Refining a minibinder against the ribose-binding protein RbsB

A binder at this site has to satisfy an exposed stretch of backbone, which needs hydrogen-bond partners, while covering greasy helix surfaces bordered by charged side chains. The target is RbsB, the periplasmic ribose-binding protein of the Klebsiella pneumoniae ribose ABC transport system, and the binder has 63 residues. All structures and outcomes here are model predictions, not experimental results.

Target sequence: MVFVGSDERESGTLQMEALAKLANYKGNVAIMIGNLTDAGALQRTKDVEQVVAKYPAMKVVQKQPANYSRSEGMDLMQNWTGNGEAIDIVAANNDEMAIGAAMALEKSQKKLLIGGSTPPRTG

Starting binder: DDDEEEEIYTIKGNEVEVTRTKHWLLIRTSINDVYQILIIAFDPTTEEVLEVAEEIIETIQEQ

A model of the two together, with the target as the first chain:
């Protein structure tokens, strides 16, 4: 019984509240969208945006898909860094993209916070 | 080399796995077997990370 759309909503909200707390409620947020055709990814992205909107010293500066892919998350993070984007926080819709972003930053001396959430119950 | 240290903490009945490498600290927590939240932070102390993990758990349990 039970798919639960609220679980997907809650994970994006909970993830971003955690990231905001760690960042002392300030900084630029970049969102990695799981898939543009996935309602769960779109809902989690909207939830992240709603949390960020609560805090006046935070804003979303980038929002792009990386398709639930570690390698695409890594490439996207490298592109953002290479373009000189001022990003303090990466909120990824899943852990694979978050890990990809972290791998892109291993060669960097930047301090960033990266979060990911896993869709409920489907592993 | 790139050694990983893993520690598992229990905070308010929830497991929090902390993986530390020389470049980052990774937290993974499962809350009530429904939510999995991954946070990767560069250069925090373990104590700072556990404090935030506890606050995440408290926030979820208050909702």
């Amino acid at each position: 019984m039970v798919f639960v759309g609220s679980d997907e909503r809650e994970s994006g909200t909970l993830q971003m509240e955690a990231l905001a707390k760690l960042a002392n409620y300030k900084g630029n947020v970049a969102i990695m969208i799981g898939n543009l055709t996935d309602a769960g990814a779109l809902q989690r992205t909207k939830d992240v945006e709603q949390v960020v909107a609560k805090y006046p010293a935070m804003k979303v500066v980038q929002k792009q898909p990386a398709n639930y892919s570690r390698s695409e998350g890594m490439d996207l993070m490298q592109n953002w860094t290479g373009n000189g984007e001022a990003i303090d926080i990466v909120a990824a819709n899943n852990d694979e993209m978050a890990i990809g972003a972290a791998m892109a930053l291993e060669k960097s001396q930047k301090k960033l916070l990266i979060g990911g959430s896993t869709p409920p119950r489907t592993g | 080399d790139d050694d990983e240290e893993e520690e598992i903490y229990t905070i308010k009945g929830n497991e929090v796995e902390v993986t530390r490498t020389k470049h980052w600290l990774l937290i993974r927590t499962s809350i009530n077997d429904v939510y999995q939240i991954l946070i990767i932070a560069f250069d925090p102390t373990t104590e700072e990370v556990l404090e935030v993990a506890e606050e995440i758990i408290e926030t979820i349990q208050e909702q």

Initially, the binder's fourth strand pairs with the backbone of target Ile114, Gly116 and Thr118, while its helix lies against target Leu14, Ala18, Lys21 and Leu22. Each step mutates the template, meaning the best design so far.

The first step changes arginine 28 to valine and glutamine 36 to serine, and predicted binding is worse. Binder Arg28 forms a salt bridge with target Asp95, which valine cannot do, and binder Gln36 hydrogen-bonds to target Thr118. The variant has no reliable pose, and neither mutation can be singled out.

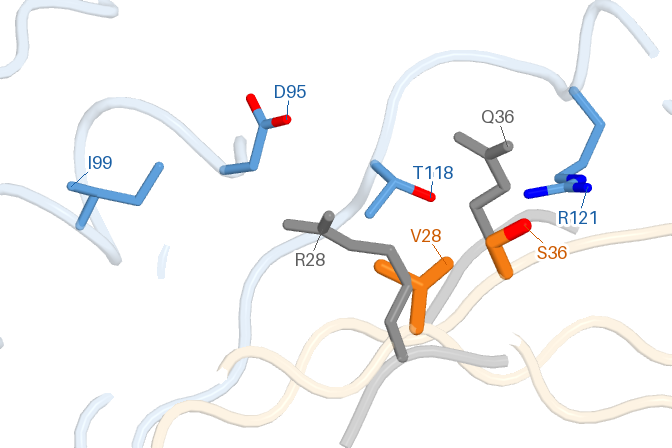
Arginine 28 to valine and glutamine 36 to serine near target Asp95 and Thr118, with old side chains gray, new ones orange and target residues blue. Each close-up shows one of several predicted models, with close polar atoms joined by dashes; the text follows the consensus of the predictions, so the two can differ.

Swapping tyrosine 35 to asparagine, glutamine 36 to histidine, phenylalanine 42 to tryptophan and isoleucine 56 to tryptophan leaves an about equally good predicted binder. The pose shifts: backbone bonds to target Thr118 and Gly116 pass from binder positions 36 and 38 to 35 and 37. Binder Trp42 meets target Lys111 and Leu113, and Trp56 meets target Leu22. The strand apparently slips into a comparable register. The template stays.

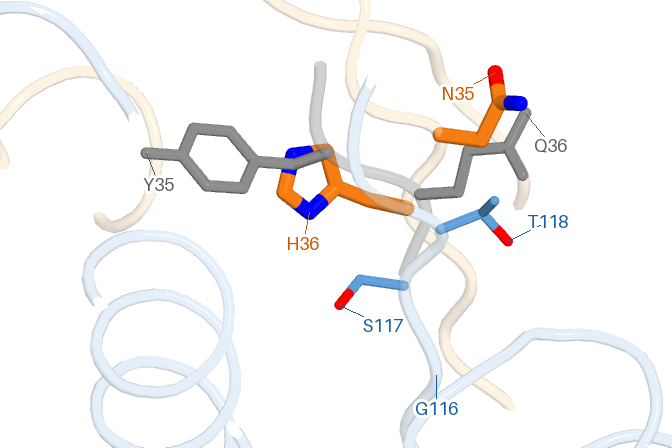
Tyrosine 35 to asparagine and glutamine 36 to histidine near target Gly116, Ser117 and Thr118, with the old binder laid onto the new pose.

Changing leucine 38 to isoleucine and isoleucine 39 to arginine brings a predicted loss. In the template, binder Leu38 rests against target Asp95 and Gly116, and Ile39 against target Leu22. No dependable pose emerges, though a charge on that greasy surface is a plausible liability.

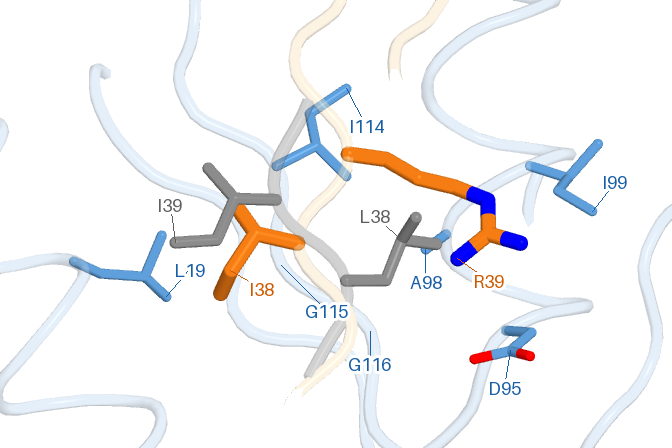
Leucine 38 to isoleucine and isoleucine 39 to arginine near target Leu19, Asp95 and Gly116.

The binder bearing tyrosine 35 to arginine and isoleucine 60 to methionine is expected to engage about as tightly as the template. Binder Arg35 gives up tyrosine's hydrogen bond to target Glu10 and only grazes target Asp7 and Leu14. Binder Met60 still covers that leucine, and Trp24 gains a hydrogen bond to target Glu106, perhaps compensating. Neither mutation is kept.

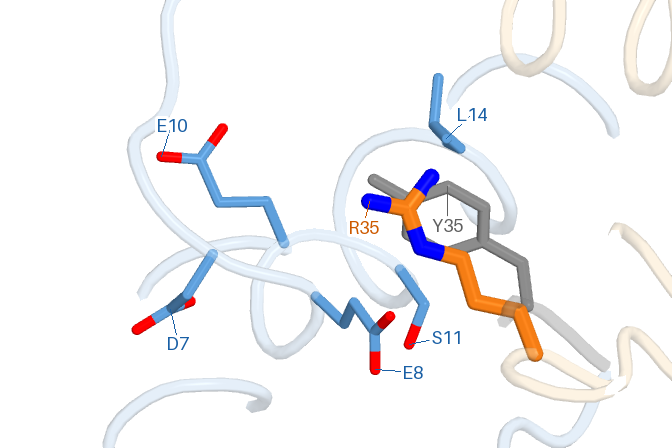
Tyrosine 35 to arginine near target Asp7, Glu10 and Leu14.

With glutamine 36 to tyrosine, isoleucine 39 to leucine, phenylalanine 42 to lysine and aspartate 43 to tyrosine, the binder is predicted to bind less readily. Its placement is uncertain. The mutations remove binder Phe42's ring from target Ala102, Leu105, Leu112 and Ile114, along with binder Asp43's salt bridge to target Lys111. Either loss could matter.

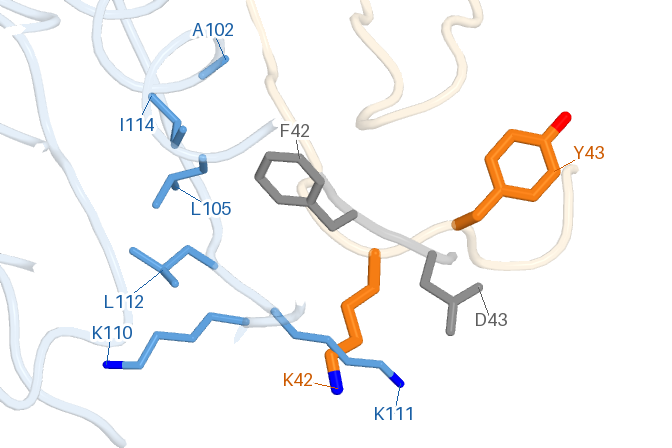
Phenylalanine 42 to lysine and aspartate 43 to tyrosine near target Leu105, Lys111 and Leu112, with the variant laid onto the earlier pose.

The variant with glutamine 36 to asparagine and phenylalanine 42 to alanine binds less tightly in the model. Again no pose is trustworthy. Alanine is probably too small for the hydrophobic patch around target Leu105, although the shorter amide near target Thr118 may contribute.

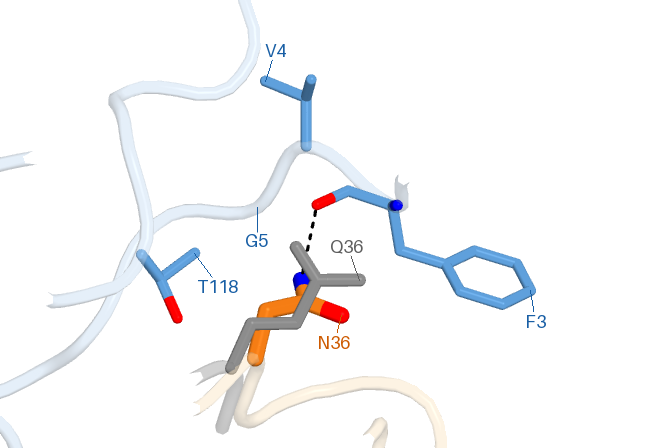
Glutamine 36 to asparagine near target Val4, Gly5 and Thr118.

For proline 44 to tyrosine with glutamate 55 to aspartate, predicted binding is better. Binder Pro44 has no lasting contact, whereas Tyr44 reaches from its loop to target Leu22, Lys111 and Leu113. Binder Asp55 preserves the salt bridge to target Lys21, and Val49 now meets target Leu22, while Trp24 loses some packing. The added hydrophobic cover is a likely explanation, though neither mutation is tested alone. Both enter the template.

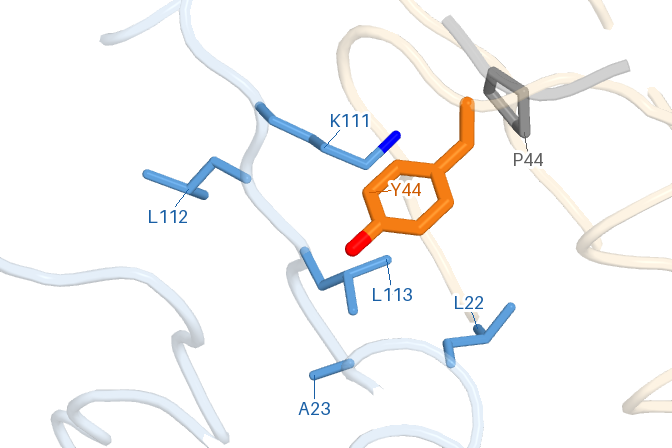
Proline 44 to tyrosine near target Leu22, Lys111 and Leu113.

Swapping isoleucine 37 to lysine and isoleucine 40 to serine leaves a far weaker predicted binder. Binder Ile37 only brushes the target, but Ile40 sits against target Ala102 and pairs with the backbone of target Ile114. The variant cannot be placed with confidence. Making both strand positions polar may cost packing or destabilize the strand itself.

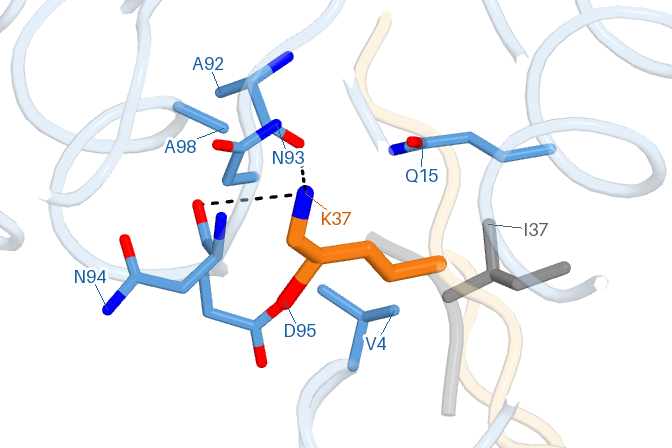
Isoleucine 37 to lysine near target Gln15, Asn94 and Asp95.

Changing tyrosine 35 to glycine and leucine 38 to proline gives a computed loss. Binder Gly35 no longer covers target Leu14, while Pro38 keeps leucine's contacts with target Asp95 and Gly116, including backbone bonding. Glycine is flexible and proline lacks an amide hydrogen, so both may suit a paired strand poorly.

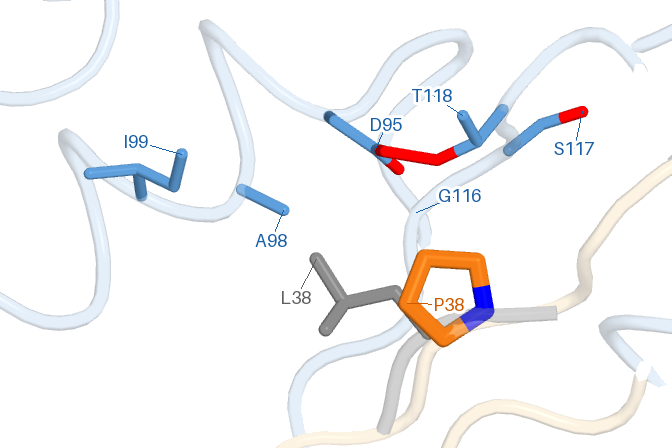
Leucine 38 to proline near target Asp95, Gly116 and Ser117.

The binder bearing phenylalanine 42 to tyrosine is expected to engage more tightly than the template. Its ring still lies against target Leu105 and Leu112, and now touches target Gln109. A new hydrogen bond reaches the backbone of target Ala102, suggesting that the added hydroxyl finds a partner while the ring preserves the packing. Tyr42 joins the template.

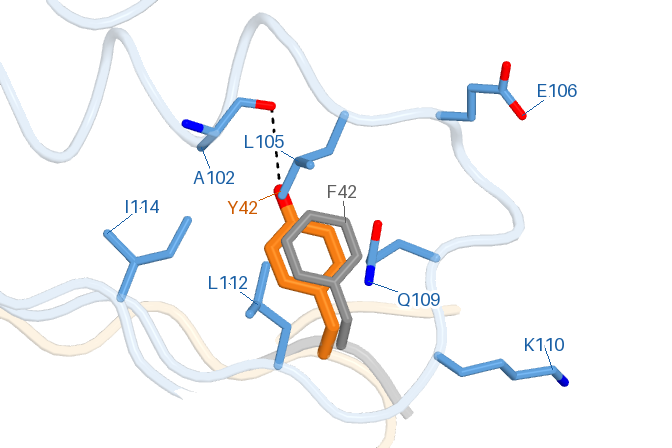
Phenylalanine 42 to tyrosine near target Ala102, Leu105, Gln109 and Leu112.

With lysine 12 to arginine, histidine 23 to tyrosine, glutamine 36 to serine and isoleucine 37 to leucine, the binder is predicted to bind more readily. Binder Tyr23 and Ser36 retain contacts with target Lys107 and Thr118 respectively, Leu37 skims target Gln15 and Ala18, and Arg12 stays out of contact. Binder Ile39 gains target Leu19 and binder Ile56 gains target Leu14, hinting at snugger seating. All four mutations are carried forward. Ser36, also present in the weaker first variant, is evidently acceptable in this setting.

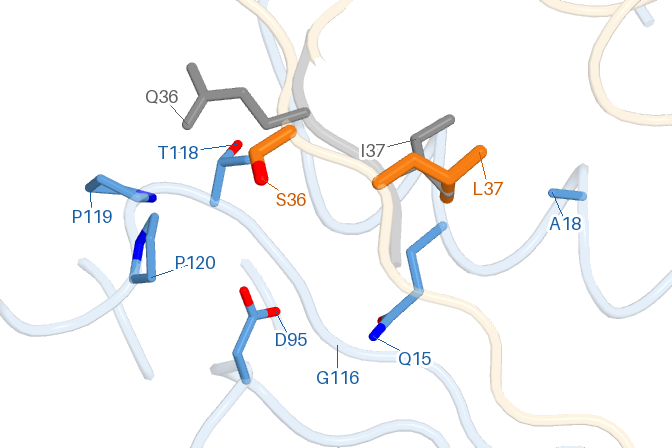
Glutamine 36 to serine and isoleucine 37 to leucine near target Gln15, Ala18 and Thr118.

The variant with aspartate 1 to serine and glutamate 7 to threonine binds more tightly in the model. Neither binder position touches the target consistently, before or after, so the contacts do not explain the gain. This variant becomes the template.

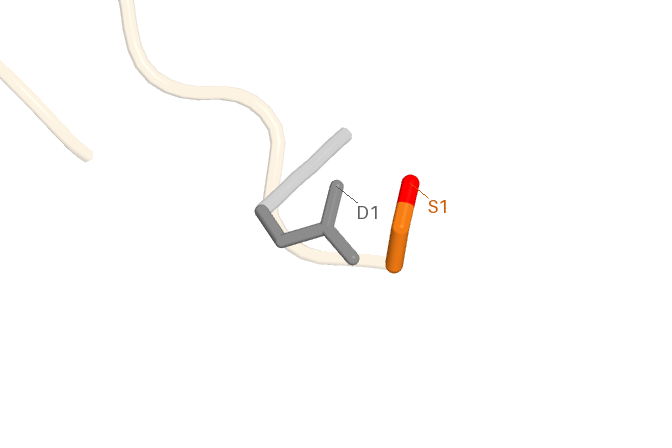
Aspartate 1 to serine, with the old binder laid onto the new pose and no target residue close enough to draw.

For tyrosine 42 to tryptophan, predicted binding is roughly equivalent. The larger ring adds packing against target Ala102 and Ile114, and trades the hydrogen bond to Ala102 for bonds to the backbone of target Leu105 and Glu106. Meanwhile, binder Ile39 loses target Leu19. The site seems to accommodate either ring, and tyrosine stays.

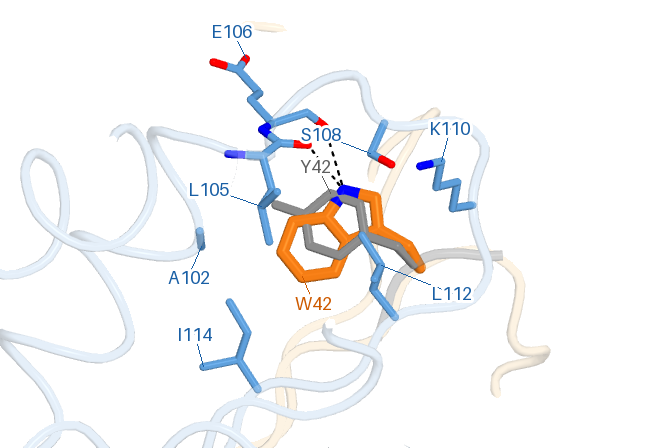
Tyrosine 42 to tryptophan near target Ala102, Leu105, Glu106 and Ile114.

Swapping aspartate 55 to tyrosine leaves a comparable predicted binder. The salt bridge to target Lys21 disappears, but the ring lies along that lysine and target Met1. Packing may substitute for charge pairing here. The template keeps Asp55.

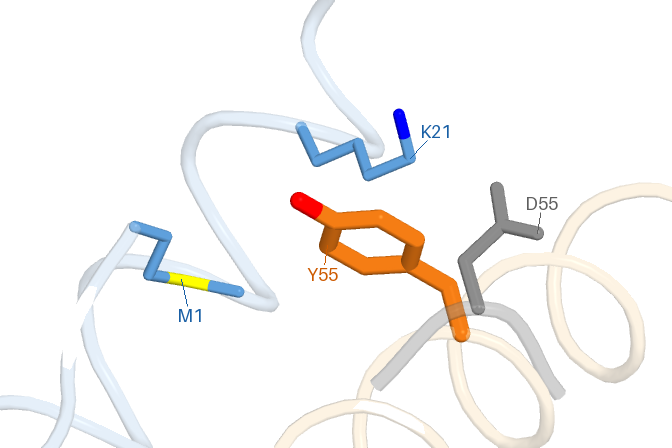
Aspartate 55 to tyrosine near target Met1 and Lys21.

Changing serine 30 to phenylalanine and isoleucine 39 to threonine brings a large predicted loss. Binder position 30 stays out of contact. Binder Ile39 nestles against target Leu19 and Leu22, which the smaller, more polar threonine hardly reaches. That lost packing is the likelier cause, although Phe30 could disturb the binder's fold.

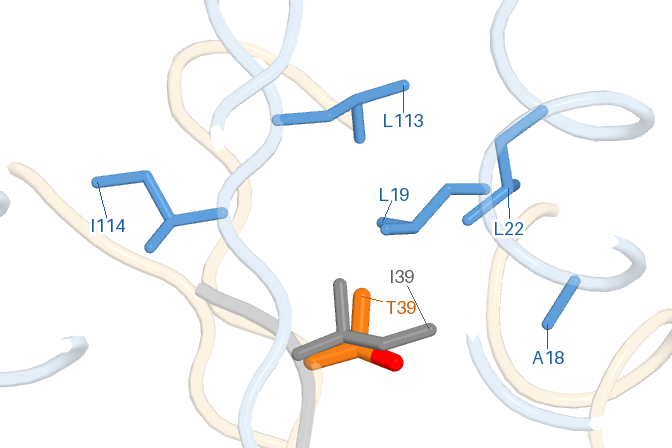
Isoleucine 39 to threonine near target Leu19, Leu22 and Ile114.

The binder bearing valine 34 to aspartate and isoleucine 56 to valine is expected to engage about as tightly as the template. Binder Asp34 loses touch with target Ser6, and Val56 keeps target Ala18 but releases Leu14. The binder's helix also loses contact with target Phe3. These contacts seem dispensable, and the template is unchanged.

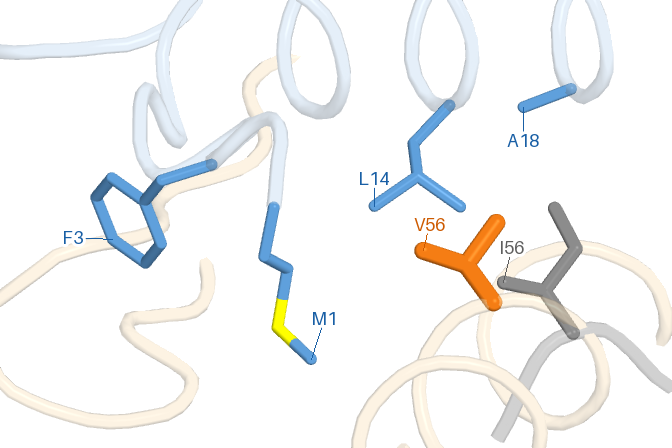
Isoleucine 56 to valine near target Phe3, Leu14 and Ala18.

The best design is therefore the template obtained with aspartate 1 to serine and glutamate 7 to threonine. It is predicted to bind far better than the starting design, with a confidently modelled interface.

Final binder: SDDEEETIYTIRGNEVEVTRTKYWLLIRTSINDVYSLLIIAYDYTTEEVLEVAEDIIETIQEQ

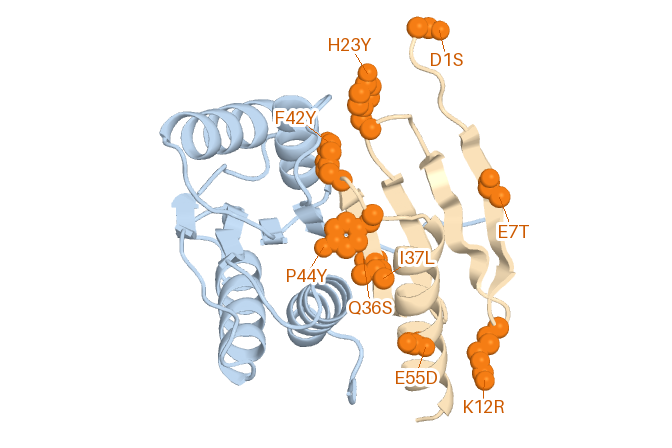
The whole final complex, with the target pale blue, the binder pale orange and side chains that differ from the start shown as orange spheres.

The predictions favor a binder strand whose positions 38, 40 and 42 pair with the backbone of target Gly116, Ile114 and Leu112. They favor leucine at binder position 38 and isoleucine at 39 and 40, with 39 covering target Leu19 and Leu22. Binder position 42 prefers a large ring that can hydrogen-bond, either tyrosine or tryptophan, and tyrosine at 44 suits target Leu22 and Leu113. Binder positions 34, 35, 55, 56 and 60 appear more forgiving. The changes to avoid, all inferred from combined mutations, are polar or charged side chains at 39 and 40, loss of the ring at 42, and glycine or proline in the pairing strand.